# Nanobody variants against a Eubacteriales oxidoreductase

The target is an SDR family NAD(P)-dependent oxidoreductase from Eubacteriales.

Target sequence: MKVLVIGADKGLGALLPGVLKEGGHDVAAGYYNLEGYSGDTDDDILRLQMDVTDETQLLKAADRLKEKYGELDAVIDVAGILLNDDREKNLLEQPLESIRAHMDVNALGLLLAFRSLLPVMAKGSRFFAVTSEGGSFTLAGTLFPAYSVSKTAANKFVQVLRLTLAEQGNTDVDLIAVHPGRMNTEMGRTTANMEPIDSAYGFRDLVEGKTKVDSSKNWFIDYKGNPMPV

Starting nanobody, numbered sequentially along the chain: EVQLVESGGGLVQAGGSLRLFCAASGFAVKKHFMAWLRQAPGKRREWVALITNVGATFYAKSVKDRFTISRDNAKNTVSLQMNSLKPEDTAIYFCAKYIGSSPSRFGSWGQGTQVTVSS

Folding the sequences together gives this model.
């Protein structure tokens, strides 16, 4: 399959290209800061500059993907931020610029990435938008408040976009919101926490169809394919 | 037969540097996630560094910015450059092939190499 990972700079996003390549897929990887990439360069992975807040970069990346692959079979959009202000301050105290940054990257960035890539997605393809359990109204809490609000907005964007595609009679692309597991920091915060790698293999199973998903019933799931509460 | 052989350990003063090597046979390191782990006396084995089959690197918090994992695909080796060593880095260091999706995350181990950091 021809698979794009957006947000491949670190954490789950940095694990996904290797896991997908191990599965025999043709992989493209999108980076917030491609210039800072320090991994292998003598492989067949197409690496692209893709700041999800920059439509020019996203459209240029779409052109490069069309030139190399024609169409994509899957996208895993991992792009997102969780800033230190959100770890340390509640919504009554947090600077608005921090809150806006979470909304811009985590919510609007998802919308912009989806609509920029939609024209290069194949019939029967899937777009896995990484959101969060923090975006659930049912799983209430006060931790990471701007992040959680931004992921609720991201989940709502997914829902509205799915309805928009249905109204247009577009059955070619399936857009699914996925909670990636406990990703509150980059991998390696603790020596025992390997859930980011388990999540990466879970996303490969979703891409390969080994995990069965009926998105008409549950469009918000976890990386194991279990329904998430909205 | 899959075999991993660690070397390069020794005694070093705090603030010093060491470079560990892992020679692999029976498989190609470039096709796998490879890791360094360590076990200090009286402690459980802990993950230290990981390099993916596409060269992405990951580090435990305790060693980030001091240790660098790398590989040489032509020689089929994995290395760990250890700088600014501290007494708490004293441990047996193991090279392992990472298997990813199993509760036992490592399928093969070397015998290890001892690193001792004196104060």
């Amino acid at each position: 399959m021809k698979v794009l990972v957006i947000g491949a700079d670190k954490g789950l996003g940095a694990l996904l290209p290797g896991v997908l390549k191990e599965g025999g897929h043709d992989v493209a990887a999108g980076y917030y800061n491609l210039e800072g990439y320090s991994g292998d360069t003598d492989d067949d992975i197409l690496r692209l500059q893709m700041d999800v807040t920059d439509e020019t970069q996203l459209l240029k990346a779409a052109d490069r993907l069309k030139e190399k692959y024609g169409e994509l079979d899957a996208v895993i959009d991992v792009a997102g931020i969780l800033l230190n202000d959100d770890r340390e301050k509640n919504l009554l105290e947090q600077p608005l610029e921090s809150i806006r940054a979470h909304m811009d990257v985590n919510a609007l960035g998802l919308l912009l990435a989806f609509r920029s890539l939609l024209p290069v997605m194949a019939k029967g393809s899937r777009f896995f938008a990484v959101t969060s359990e923090g975006g659930s109204f049912t799983l209430a809490g006060t931790l990471f408040p701007a992040y959680s609000v931004s992921k609720t907005a991201a989940n709502k964007f997914v829902q509205v976009l799915r309805l928009t595609l249905a109204e247009q009679g577009n059955t070619d692309v399936d857009l699914i919101a996925v909670h990636p597991g406990r990703m509150n920091t980059e991998m390696g915060r603790t020596t025992a926490n390997m859930e980011p790698i388990d999540s990466a293999y879970g996303f490969r199973d979703l891409v390969e169809g080994k995990t069965k998903v009926d998105s008409s019933k549950n469009w918000f799931i976890d990386y194991k394919g279990n329904p998430m509460p909205v | 037969e899959v075999q991993l052989v660690e070397s390069g350990g020794g005694l070093v003063q705090a603030g010093g540097s060491l470079r560990l090597f892992c020679a692999a046979s029976g498989f190609a390191v470039k096709k796998h996630f490879m890791a360094w782990l360590r076990q200090a006396p009286g402690k459980r084995r802990e993950w230290v560094a990981l390099i993916t089959n596409v060269g992405a690197t990951f580090y435990a918090k305790s060693v980030k910015d001091r240790f660098t994992i790398s590989r040489d695909n032509a020689k089929n080796t994995v290395s760990l450059q250890m700088n600014s060593l501290k007494p708490e880095d004293t441990a047996i260091y193991f090279c392992a092939k990472y298997i990813g999706s199993s509760p036992s995350r490592f399928g093969s181990w070397g015998q290890g190499t001892q690193v001792t950091v004196s104060s």

The structures and binding effects described here may be plausible, but all are computed and none is measured.

## Round 1: N53H

Asn53, in the binder's CDR2, rests against target Gly18 and hydrogen-bonds to its backbone. What happens with histidine here?

Result: Predicted affinity is far lower, and the starting design remains the baseline. No reliable binding geometry emerges. The ring may be unable to reproduce the small amide's close fit against the target helix.

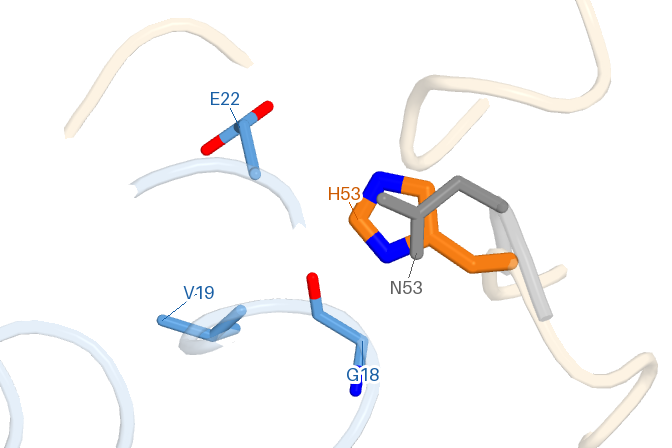
N53H beside target Gly18, Val19 and Glu22, with the old side chain gray, the new one orange and target residues blue. Dashes in these pictures mark polar contacts in a single prediction; the text counts only contacts that most of the models share.

## Round 2: V54N+G100F

Binder Val54, in CDR2, nestles against target Gly18 and Ile45, while its backbone hydrogen-bonds with target Tyr37 and Asp40. Gly100, in CDR3, has no stable contact. How do asparagine and phenylalanine compare?

Result: The pair is computed to be strongly unfavorable, and the binder cannot be placed with confidence. Losing valine's nonpolar contact is a plausible cause, but either swap could be responsible.

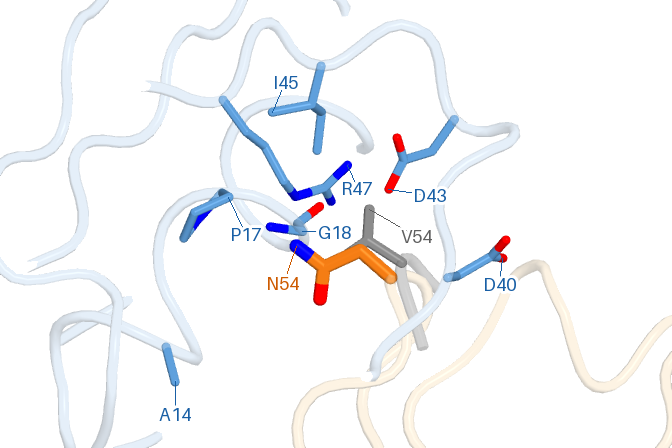
V54N among target residues including Gly18, Asp40 and Ile45.

## Round 3: V54Y

Binder Val54 alone changes, putting tyrosine in the position next to target Gly18 and Ile45. What does a larger, aromatic side chain do?

Result: This swap is expected to hurt badly, and it leaves the binding arrangement uncertain. The space that holds valine is probably too tight for a ring, which could also pull the backbone hydrogen bonds apart.

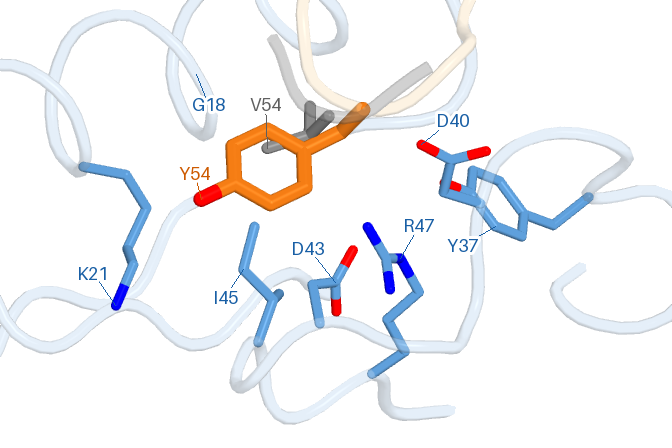
V54Y with target Gly18, Tyr37, Asp40 and Ile45.

## Round 4: V54E+G55K

Glutamate replaces binder Val54, beside target Ile45, and lysine replaces binder Gly55, which grazes target Gly39 and Asp40. How does CDR2 fare with these charges?

Result: The outcome is a large predicted loss, with no dependable model of the complex. Burying a carboxylate could be costly, as could giving up glycine's flexibility, and this round cannot separate the two.

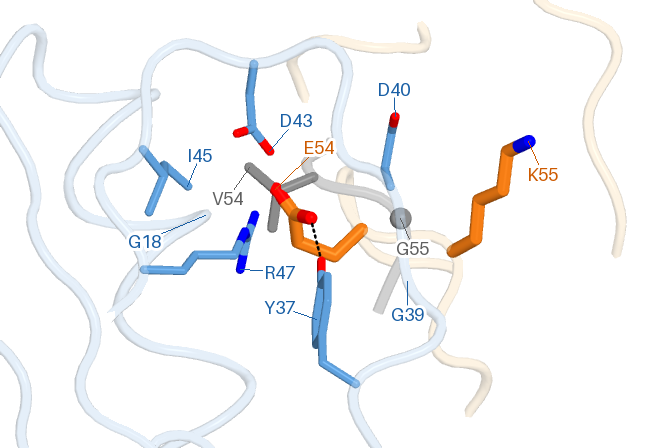
V54E+G55K near target Tyr37, Gly39, Asp40 and Ile45.

## Round 5: N53T

Binder Asn53 becomes threonine, another small polar residue. What follows when it takes over the position that bonds to the backbone of target Gly18?

Result: Predicted affinity is much lower, and the binder's placement is unresolved. Since histidine also fares poorly, the site seems to depend on asparagine's particular reach and shape more than on polarity alone.

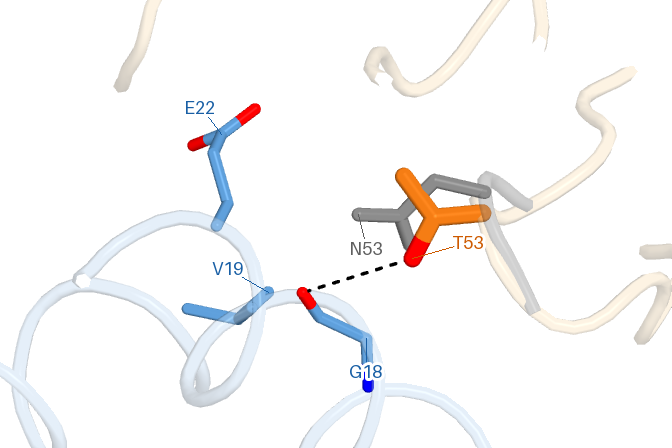
N53T next to target Gly18, Val19 and Glu22.

## Round 6: R105N

In the binder's CDR3, Arg105 lies against target Met194 and forms a salt bridge with target Asp198. What is the effect of a shorter, neutral asparagine?

Result: The swap is expected to reduce affinity. Asn105 holds no lasting contact, although binder Pro103 now meets target Asp198. That contact apparently cannot make up for arginine's reach and charge.

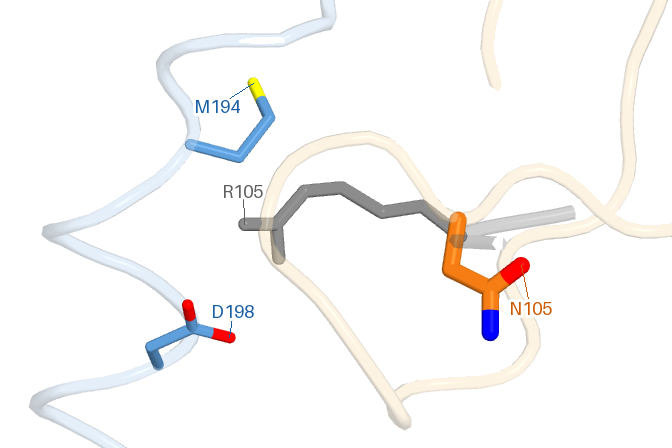
R105N with target Met194 and Asp198.

## Round 7: V54W+G55Q

Tryptophan replaces binder Val54, which contacts target Gly18 and Ile45. Glutamine replaces binder Gly55, at the edge of target Gly39 and Asp40. Which way does the prediction move?

Result: Together the swaps are computed to be highly unfavorable, and no trustworthy arrangement is found. Crowding would be consistent with V54Y, though the glutamine may contribute. The starting design is still the baseline.

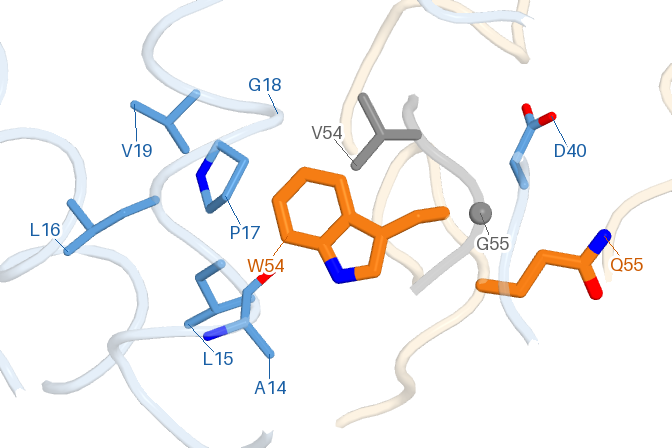
V54W+G55Q near target Ala14, Pro17, Gly18 and Asp40.

## Round 8: S101R

Ser101, in the binder's CDR3, makes no consistent contact with the target. What does arginine do in its place?

Result: Predicted affinity is higher, and S101R joins the baseline. Arg101 lies against target Tyr201 and forms a salt bridge with target Asp205. Its length probably lets it engage an aromatic surface and an acidic group that serine cannot reach.

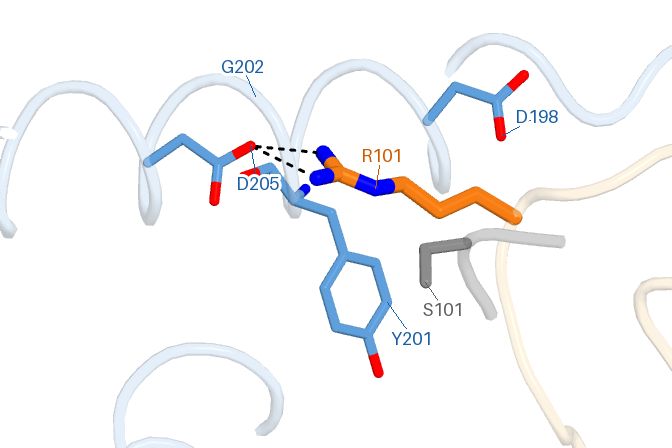
S101R beside target Asp198, Tyr201 and Asp205.

## Round 9: R101Y+P103H

Binder Arg101, the partner of target Tyr201 and Asp205, becomes tyrosine. Binder Pro103, which brushes target Thr191, becomes histidine. How do these aromatic side chains compare with the baseline?

Result: They bring a large predicted loss and are dropped. Tyr101 only skims target Asp198, and His103 has no steady partner. The missing salt bridge likely matters, but removing proline may also loosen the loop.

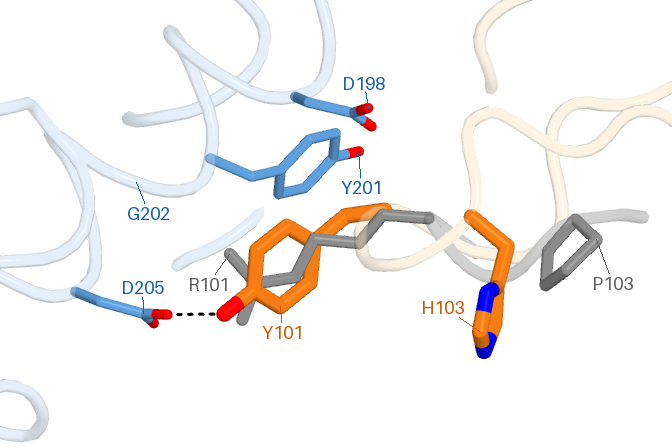
R101Y+P103H with target Asp198, Tyr201 and Asp205.

## Round 10: F33I+A56L

Phe33, in the binder's CDR1, covers target Gly18 and Val19, while Ala56 in CDR2 lightly touches target Ala14. What happens when the first shrinks to isoleucine and the second grows to leucine?

Result: The combination is expected to reduce affinity sharply. Leu56 reaches target Ala14, Tyr37 and Gly39, and binder Arg101 and Arg105 add packing against target Asp198. However, Ile33 makes only glancing contact with target Val19 and Tyr201, and binder Phe58 loses target Gly11 and Ala14. The lost aromatic packing seems to outweigh the additions, though neither swap is tested alone.

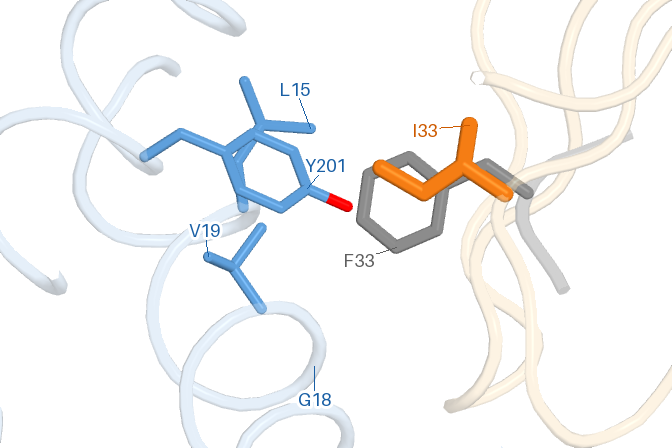
F33I near target Leu15, Gly18, Val19 and Tyr201.

## Round 11: K31D+Y98F

Binder Lys31, in CDR1, has no regular target contact, while Tyr98 in CDR3 sits against target Ile197 and Tyr201. What comes of reversing the charge of one and removing the hydroxyl of the other?

Result: The pair is computed to be favorable, and both swaps enter the baseline. Asp31 still has no partner, and Phe98 keeps tyrosine's contacts. Binder Ser104 gains packing against target Ile197 and a hydrogen bond to Asp198, while binder Arg105 lets go of target Met194 and Asp198. These contacts do not clearly explain the gain or show which swap supplies it.

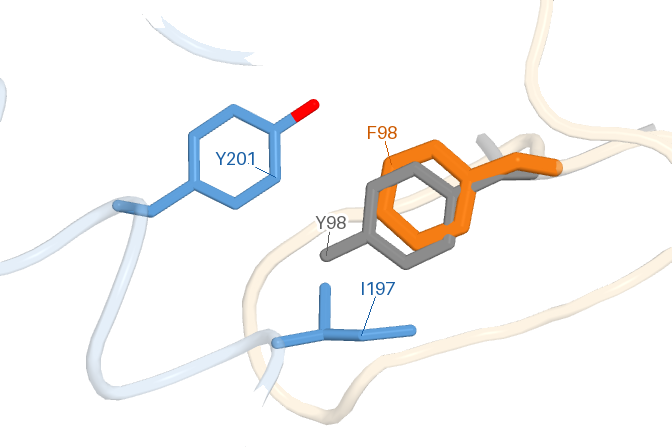
Y98F beside target Ile197 and Tyr201.

## Round 12: G100P

Binder Gly100 lends CDR3 flexibility but has no persistent contact with the target. How does a rigid proline fare?

Result: The swap is expected to enhance affinity and is carried forward. Pro100 rests against target Tyr201. Binder Arg105 recovers target Met194 and its salt bridge with Asp198, while binder Ser104 gives up its new contacts and binder Phe106 leaves target Ile197. Proline may both add nonpolar surface and hold the loop in a suitable shape.

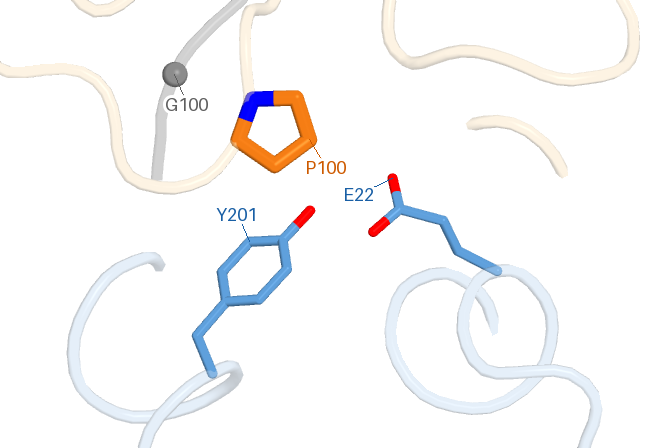
G100P with target Glu22 and Tyr201.

## Round 13: F33V+R101L

Valine replaces binder Phe33, which lies over target Gly18 and Val19. Leucine replaces binder Arg101, which engages target Tyr201 and Asp205 but also sits near the target's positively charged Arg204 and Lys210. What is the net effect?

Result: Predicted affinity is far lower, and the binder is modelled in a different orientation. Val33 meets target Leu139, while Leu101 contacts target Gly134, Phe144 and Tyr147 and makes a backbone hydrogen bond to Glu133. Removing two anchors at once probably undermines the original arrangement, so the new contacts are a poor guide for design.

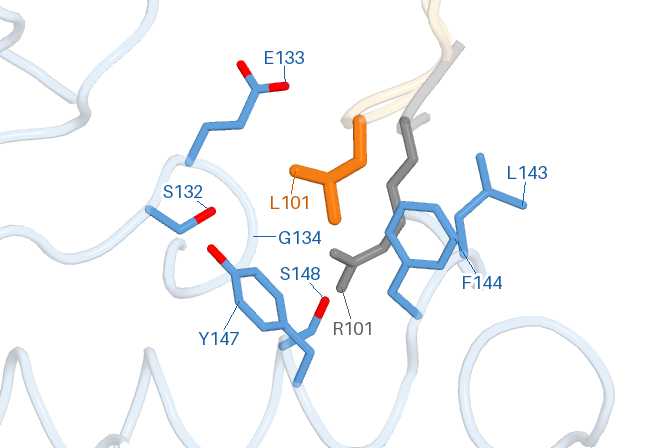
R101L near target Glu133, Gly134, Phe144 and Tyr147, with the old binder superimposed on the new orientation.

## Round 14: N53M

Binder Asn53, hydrogen-bonded to the backbone of target Gly18, becomes methionine. What does a flexible, nonpolar side chain do here?

Result: It gives a large predicted loss. Met53 touches target Gly18 and Glu22 but makes no hydrogen bond. Binder Phe33 loses target Gly18, and binder Phe98 trades target Tyr201 for Met194. Taken with histidine and threonine, this suggests that the position needs a compact amide placed just so.

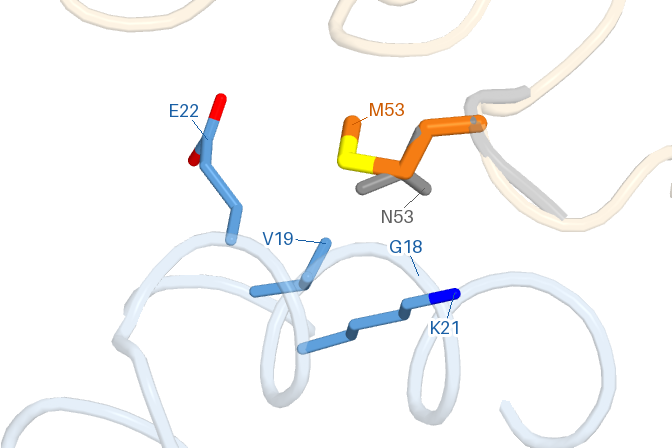
N53M beside target Gly18, Val19, Lys21 and Glu22.

## Round 15: F33S

Binder Phe33, whose ring spans target Gly18 and Val19, changes on its own to serine. How does a small polar residue compare?

Result: Serine is expected to hurt severely, and it keeps no stable contact. This isolates the importance of Phe33, whose replacement also accompanies the losses in rounds 10 and 13. Because glycine has no side chain, target Gly18 likely leaves a flat patch of helix that a broad ring covers well.

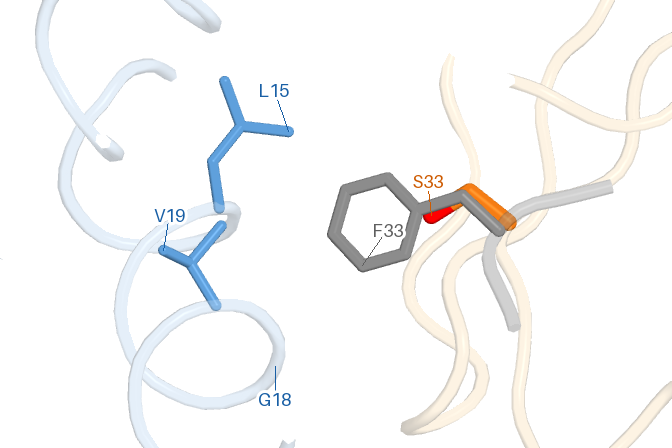
F33S with target Leu15, Gly18 and Val19.

## Round 16: F98R

Binder Phe98 presses against target Ile197 and Tyr201, on a helix that also carries acidic residues. What happens with arginine here?

Result: Predicted affinity is lower, so the baseline stands. Arg98 keeps target Ile197 and hydrogen-bonds to Tyr201, while binder Pro100 shifts from target Tyr201 to Glu22. The hydrogen bond apparently does not repay the packing lost around that tyrosine.

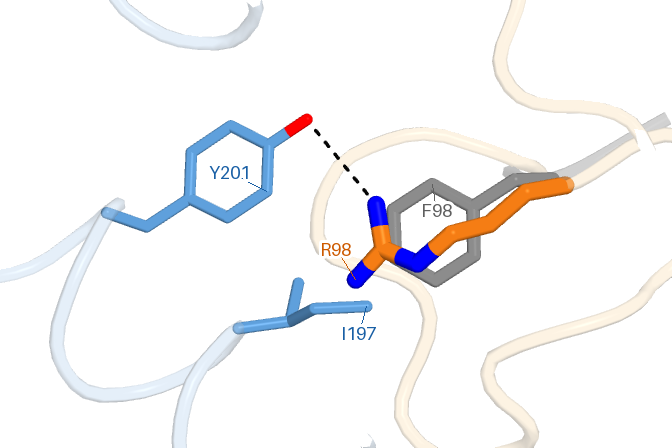
F98R next to target Ile197 and Tyr201.

## The design with K31D+Y98F+G100P+S101R

The top-ranked variant carries the swaps from rounds 8, 11 and 12. Its predicted affinity is far higher than that of the start, and its interface is modelled with confidence.

Final sequence: EVQLVESGGGLVQAGGSLRLFCAASGFAVKDHFMAWLRQAPGKRREWVALITNVGATFYAKSVKDRFTISRDNAKNTVSLQMNSLKPEDTAIYFCAKFIPRSPSRFGSWGQGTQVTVSS

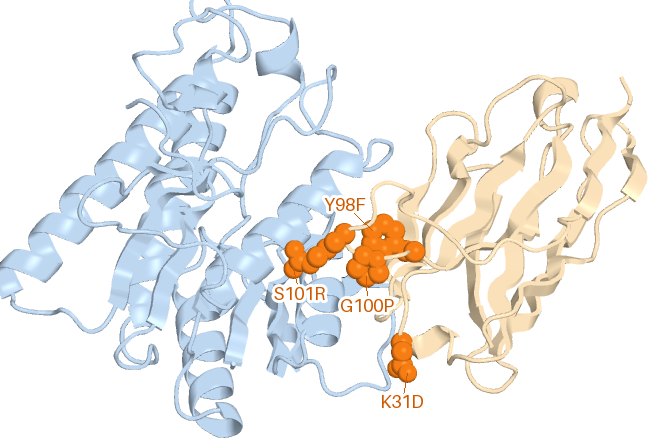
The whole final complex, with the target pale blue, the binder pale orange and the side chains changed by K31D+Y98F+G100P+S101R as orange spheres.

## What this target wants from a binder

Around target Gly18, the predictions favor a close fit from the binder: an aromatic ring at Phe33, a small hydrogen-bonding amide at Asn53 and a compact nonpolar side chain at Val54. Binder Phe58 adds packing against target Gly11, Ala14 and Leu15, and binder Arg71 forms a salt bridge with target Asp40, though neither position is varied.

Along the target helix from Ile197 to Asp205, they favor nonpolar rings combined with long, positive side chains. Binder Phe98 and Pro100 gather around target Tyr201, while binder Arg101 and Arg105 pair with target Asp205 and Asp198, respectively. Nearby, binder Trp47 and Phe106 cover target Met194. The benefit of K31D+Y98F can be assigned only to the pair.

The predictions argue against shrinking binder Phe33, replacing Asn53, adding bulk at Val54 or removing either of those CDR3 arginines. They also disfavor arginine at binder position 98, so positive charge seems useful where it reaches an acidic partner without displacing nonpolar packing.